# Designing a minibinder for a Rho-binding antiterminator

The target is a Rho-binding antiterminator from Oscillospiraceae, possibly just one domain of it.

Target sequence: MKTYTVNQTEICIEGITRTTYGLTGETVEISDISLDREKVEALAERCSRLEVSECHLYDIVEDSYGLPL

Starting minibinder: SEDIKKQPSYKKIRLLIRKFVRALVYENNPELAREYLSEIKEELRESPELKEFVLEYLRHIFVLFPDLSDEEAKKIVEALEKYINQ

Modelled complex:
């Protein structure tokens, strides 16, 4: 009953290509949330389990940067 | 509804909610937590149109606090909703 999955894209940081991770929902996609795959996987699991509405997903992601988890 | 969420008060209330949870749950500082609750209520008194958006956000904020069980998170949300609705 999962509604969010992890996506990955490549970014270039000071000439170094790195894999970055984001969230994909039914109609919303957020790229480049974190370089830490495990953090984004845990976030996807929690958002899916708690059935986070897609209209609040950006707020949740933005607020995740404000506090260490 | 997107214009309402762009108000500076909405972002401030979201921050105050996170500070409240942190003070109450992780810092065991109920006096500081009560100060944050008071600030949240004052902000909502000045911007009552934000109330429904804040209540909906509360249902999802505990995604960010994995140390809380779903049952504990629901109790905290219900207490906040009751306080806000006074």
């Amino acid at each position: 009953m999962k509604t969010y999955t992890v996506n990955q894209t490549e970014i270039c940081i000071e000439g170094i290509t790195r894999t970055t991770y984001g969230l994909t929902g039914e109609t919303v996609e957020i790229s480049d949330i974190s370089l830490d795959r495990e953090k984004v996987e845990a976030l996807a699991e929690r958002c899916s389990r708690l059935e986070v509405s897609e209209c609040h997903l950006y707020d949740i992601v933005e607020d995740s940067y404000g506090l260490p988890l | 509804s997107e214009d309402i969420k762009k108000q500076p008060s909405y972002k401030k209330i979201r921050l105050l909610i996170r500070k409240f949870v942190r003070a109450l749950v992780y810092e065991n500082n109920p006096e500081l937590a009560r100060e944050y609750l008071s600030e949240i209520k004052e902000e909502l008194r000045e911007s009552p149109e934000l109330k429904e958006f804040v209540l909906e956000y509360l249902r999802h904020i505990f995604v960010l606090f994995p140390d809380l069980s779903d049952e504990e998170a629901k109790k905290i949300v219900e207490a906040l909703e009751k306080y806000i609705n006074q």

Every structure and binding effect here comes from computation, and none has been measured.

## Binder helix 4

If Glu56→Ser + His60→Asp were made in helix 4, would you expect a stronger or weaker binder?

Result: Stronger, by prediction. The binder's Glu56 rests against target His56, and its His60 against target Val52, His56 and Ile60. Now Ser56 and Asp60 both hydrogen-bond to His56. Asp60 leaves Ile60 but also bonds to the backbone of target Ser53. Short polar side chains seem to suit this patch, though neither mutation can be credited alone. This candidate becomes the running best.

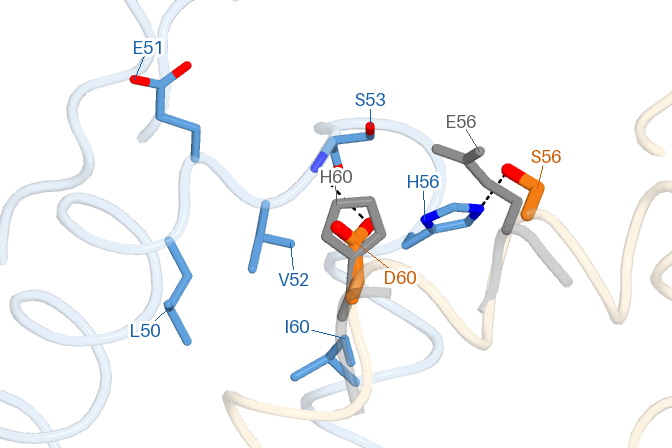
Glu56→Ser + His60→Asp near target Val52, Ser53, His56 and Ile60, with old side chains gray, new ones orange and target residues blue. Each close-up shows one of several predicted models, with close polar atoms joined by dashes; some don't hold up in repeat predictions, and the text doesn't count them.

Does Tyr57→Ala improve complementarity with the target?

Result: No, predicted binding worsens. The binder's Tyr57 lies against target Ile60 and hydrogen-bonds to target Asp63. Alanine reaches neither and touches only target His56, while binder Ser56 loses its hydrogen bond. The position probably needs tyrosine's reach and hydroxyl, so Tyr57 stays.

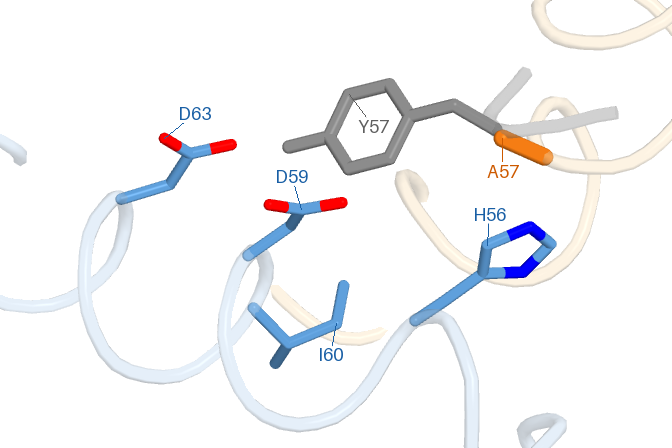
Tyr57→Ala beside target His56, Asp59, Ile60 and Asp63.

Briefly: Leu64→Phe and binding?

Result: Little or no predicted effect. The binder's Leu64 touches target Ile60, Asp63, Ser64 and Leu67. Phenylalanine keeps Ile60 but otherwise meets a hydrophobic cluster of target Leu43, Cys47, Leu57 and Val61. Meanwhile binder Asp60 loses target His56, and binder Lys11 its salt bridge to target Glu62. Gains and losses may cancel, and the running best stands.

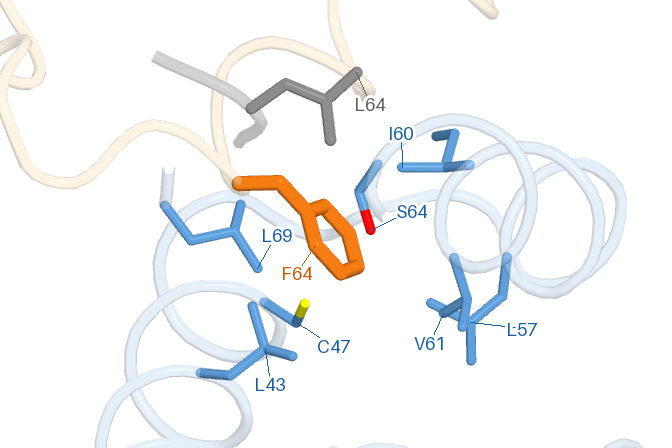
Leu64→Phe among target Leu43, Cys47, Leu57, Ile60 and Val61.

Is there any binding benefit from Val63→Leu?

Result: No benefit and no harm are predicted. The binder's Val63 nestles among target Arg46, Cys47, Leu50, Val52 and Ile60, with a backbone hydrogen bond to Arg46. Leucine retains only Leu50 as the binder shifts position, and binder Phe53 picks up target Cys55 and His56. The contacts do not readily explain so even an outcome. Valine is kept.

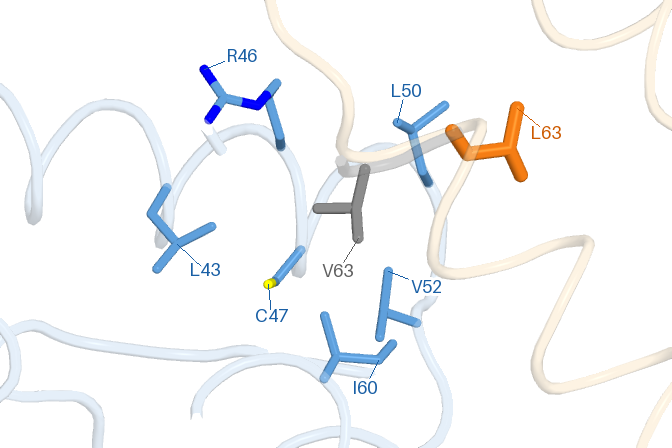
Val63→Leu near target Arg46, Cys47, Leu50, Val52 and Ile60.

## Around the target's Asp59, Asp63 and His56

Is the Arg14→Tyr + Pro66→Ala candidate worth pursuing for binding?

Result: No, it is predicted to bind far worse. The binder's Arg14, in helix 2, forms salt bridges with target Asp59, Glu62 and Asp63, and its Pro66, in a loop, leans on target Arg46. The candidate has no reliable placement on the target. Removing a positive charge from that acidic cluster is a plausible cause, but losing proline's rigidity could also matter. Neither mutation is kept.

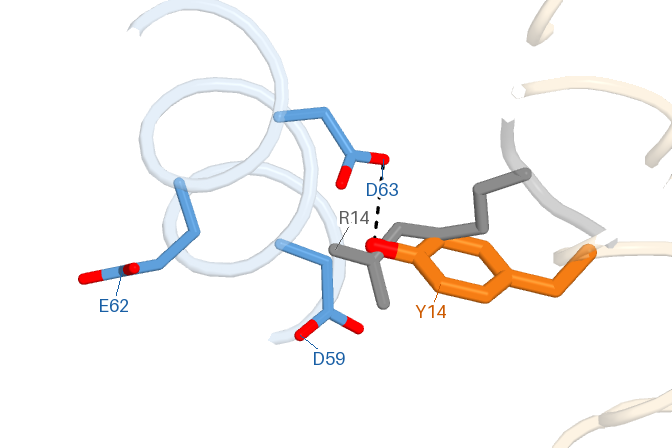
Arg14→Tyr beside target Asp59, Glu62 and Asp63.

With Tyr57→Lys, would you expect stronger or weaker binding?

Result: Much weaker, in the model. Lysine could in principle pair with target Asp63, yet no trustworthy complex emerges. A flexible charged chain presumably cannot replace a ring that covers target Ile60 while presenting a hydroxyl to Asp63.

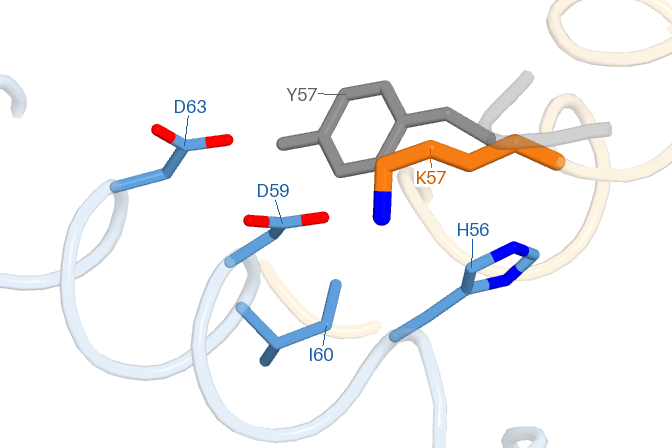
Tyr57→Lys near target His56, Asp59, Ile60 and Asp63.

Does Asp60→Arg improve the fit to the target?

Result: No, computed binding worsens sharply. The binder's Asp60 hydrogen-bonds to target His56 and the backbone of target Ser53, whereas with arginine the binding arrangement is too uncertain to read. Arginine is long, positive and a hydrogen-bond donor, likely a poor match for a site that suits a small acceptor.

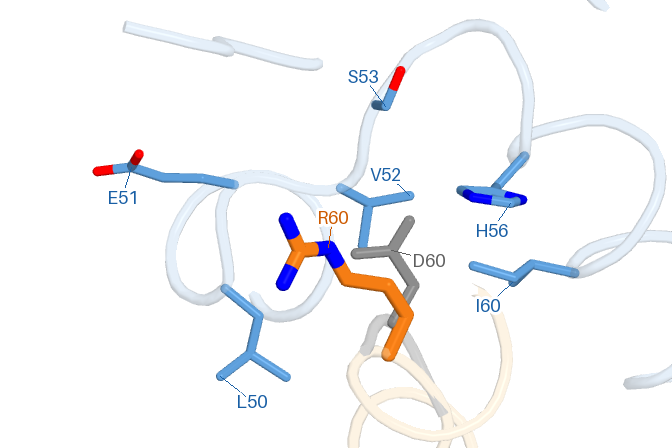
Asp60→Arg near target Val52, Ser53, His56 and Ile60.

In brief, what does Tyr57→His + Leu64→Met do to binding?

Result: It severely impairs predicted binding. The binder's Tyr57 and Leu64 both lie against target Ile60, and with both replaced the binder finds no convincing position. Histidine is shorter than tyrosine and methionine more flexible than leucine, but this candidate cannot separate their effects.

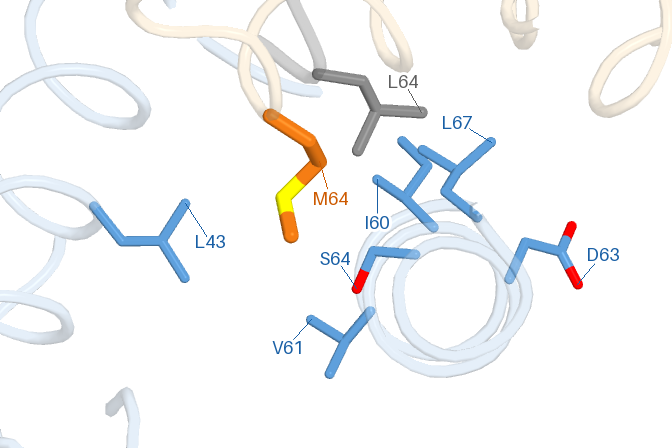
Leu64→Met near target Leu43, Ile60, Val61, Ser64 and Leu67.

Any binding benefit from Asp60→Glu?

Result: None; it is a predicted liability. Glutamate keeps the charge and the bond to the backbone of target Ser53, and adds a bond to that residue's side chain. However, it no longer hydrogen-bonds to target His56, and binder Val63 loses target Val52. The extra carbon may put the carboxylate out of register. The running best still carries only Glu56→Ser + His60→Asp.

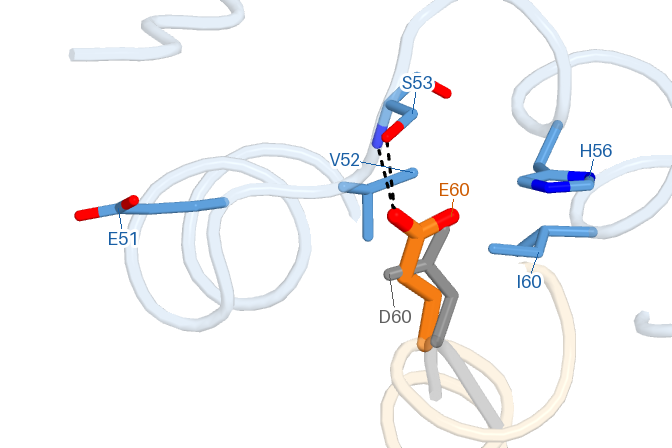
Asp60→Glu beside target Val52, Ser53 and His56.

## Where helices 2 and 4 meet the target

Is Arg18→Ile, in helix 2, worth pursuing for binding?

Result: Yes, it is predicted to bind better. The binder's Arg18 touches target Asp63 and Leu67 and forms a salt bridge with Asp63. Isoleucine keeps the packing without the charge, and binder Tyr57 gains a hydrogen bond to the backbone of target Asp59. With binder Arg14 already paired to Asp63, a compact hydrophobic neighbor may be more useful than another arginine. This candidate is the new running best.

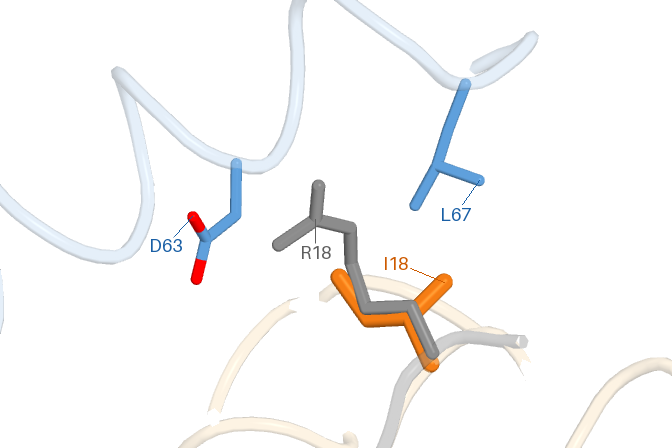
Arg18→Ile beside target Asp63 and Leu67.

If Leu64→Phe were made with Ile18 in place, would you expect a stronger or weaker binder?

Result: Far weaker, by prediction. The ring again reaches target Leu43, Leu57 and Val61, giving up leucine's contacts with Asp63 and Leu67. Binder Lys11 loses target Glu62, and binder Tyr57 loses its new backbone bond. The bulkier ring may disturb the fit that came with Ile18, although the contacts only partly explain the size of the drop. A mutation that is neutral in one design need not be neutral in another.

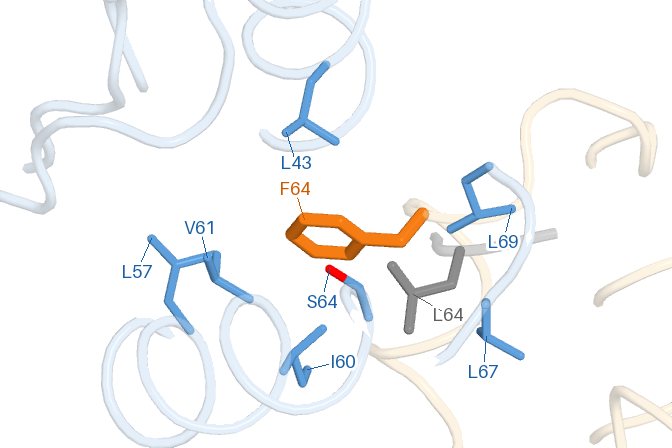
Leu64→Phe among target Leu43, Leu57, Ile60, Val61 and Ser64.

Does Ile18→Phe improve complementarity at the interface?

Result: No, modelled binding worsens. Isoleucine touches target Asp63 and Leu67, while phenylalanine leaves Asp63 for target Leu67 and Leu69. Binder Tyr57 again loses its bond to the backbone of target Asp59. Size and shape appear to matter here as well as hydrophobicity, and Ile18 stays.

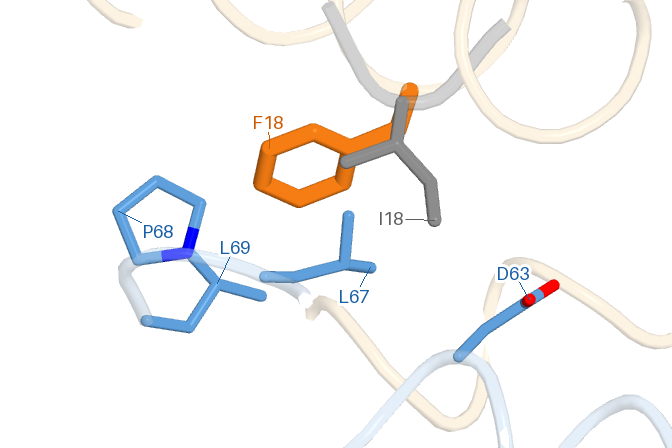
Ile18→Phe near target Asp63, Leu67, Pro68 and Leu69.

Briefly: Asp60→Asn and binding?

Result: The model says it impairs binding. Asparagine is about aspartate's size and keeps target Val52 and the bond to the backbone of target Ser53, but it loses target His56. Together with the glutamate candidate, this suggests that the site prefers both a short side chain and a negative charge.

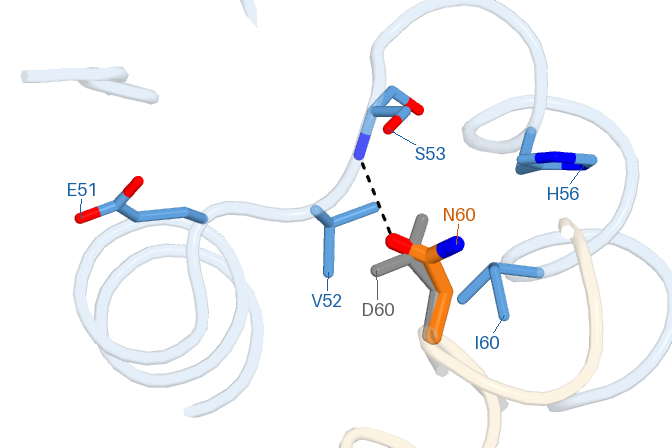
Asp60→Asn beside target Val52, Ser53 and His56.

Is there any binding benefit from Tyr57→His alone?

Result: None; it is a large predicted liability. Histidine still touches target His56 and Ile60 but loses tyrosine's hydrogen bonds to target Asp63 and the backbone of target Asp59. A ring alone seems insufficient, and since alanine and lysine also fare worse, the ring and hydroxyl together are probably what count.

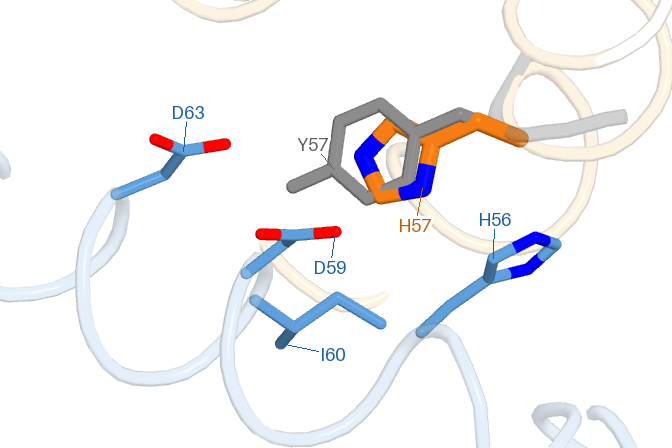
Tyr57→His near target His56, Asp59, Ile60 and Asp63.

## The rim and the hydrophobic patch

Is Ala73→Arg, in helix 5, worth pursuing for binding?

Result: Yes, it is expected to bind better. The binder's Ala73 has no lasting contact with the target, and arginine only grazes target Leu50. Elsewhere, binder Tyr10, Phe53 and Asp60 add contacts with target Asp59, His56 and Ser53 respectively, while binder Ser56 loses its hydrogen bond and Ile18 leaves target Leu67. Attraction to the acidic target may help, but the contacts give no clear explanation. Arg73 joins the running best.

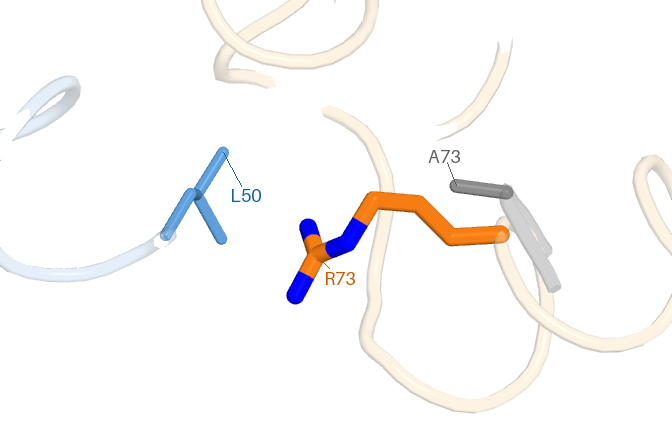
Ala73→Arg near target Leu50.

With Ser9→Ala in helix 2, would you expect stronger or weaker binding?

Result: Weaker, in the prediction. Neither side chain makes steady contact with the target. Yet neighboring binder Tyr10 loses its hydrogen bond and packing with target Asp59, and binder Arg22 loses target Leu67, despite some gains elsewhere. The effect is presumably indirect, perhaps through how helix 2 sits. Serine is retained.

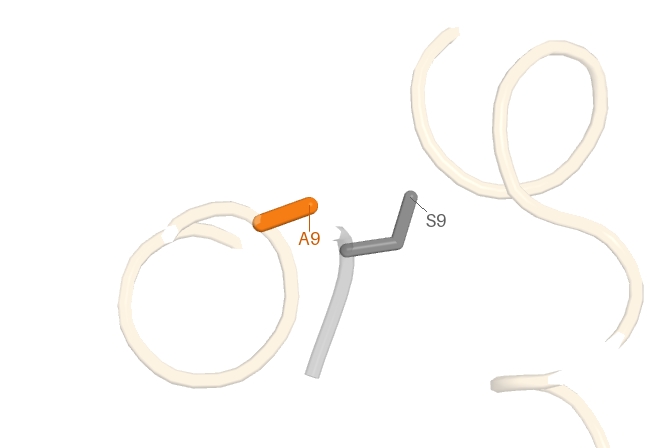
Ser9→Ala, with no target residue close enough to be drawn.

Does Leu64→Phe improve complementarity now that Arg73 is also present?

Result: No, predicted binding worsens. Phenylalanine trades target Ser64 and Leu67 for Leu43, Cys47, Leu57 and Val61. Binder Tyr57 loses its bonds to the backbone of target Asp59 and Ile60, and binder Tyr10 no longer rests on Asp59. In every background tried, reaching this hydrophobic cluster comes with lost polar contacts, which may be why it never brings a predicted gain.

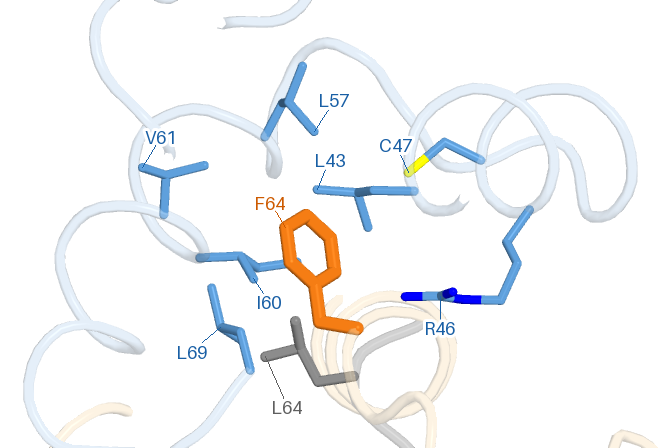
Leu64→Phe among target Leu43, Cys47, Leu57, Ile60 and Val61.

## The whole interface

The best design carries Arg18→Ile + Glu56→Ser + His60→Asp + Ala73→Arg. It is predicted to bind far better than the starting design, and its interface is modelled with confidence.

Final sequence: SEDIKKQPSYKKIRLLIIKFVRALVYENNPELAREYLSEIKEELRESPELKEFVLSYLRDIFVLFPDLSDEERKKIVEALEKYINQ

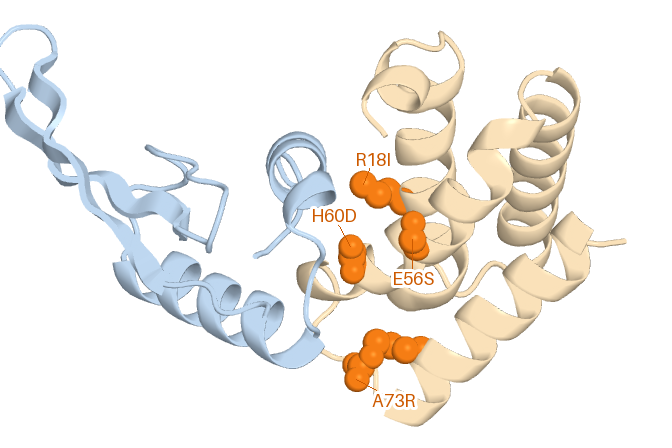
The final complex, with the target pale blue, the binder pale orange and the side chains that differ from the start as orange spheres.

So what does this target want from a binder? At its acidic Asp59, Glu62 and Asp63, the predictions favor keeping the binder's Arg14, supported by Lys5 and Tyr10 at Asp59, though none of these was changed alone. They favor tyrosine at binder position 57, covering target Ile60 and hydrogen-bonding to Asp63 and the nearby backbone. At binder position 60 they favor a short acid facing target Ser53 and His56, and at position 18 a compact hydrophobic residue over arginine or phenylalanine.

Medium-sized hydrophobic residues suit binder positions 63 and 64, with valine near target Arg46, Cys47 and Val52, and leucine against target Ile60 and Leu67. Arg73 and Ser9 are favored for less clear reasons, and Ser56 has no separately established benefit.

The predictions argue against swapping Tyr57 for a smaller or positively charged residue, lengthening or neutralizing Asp60, and placing phenylalanine at binder position 18 or 64, where new hydrophobic contacts come at the expense of existing polar ones.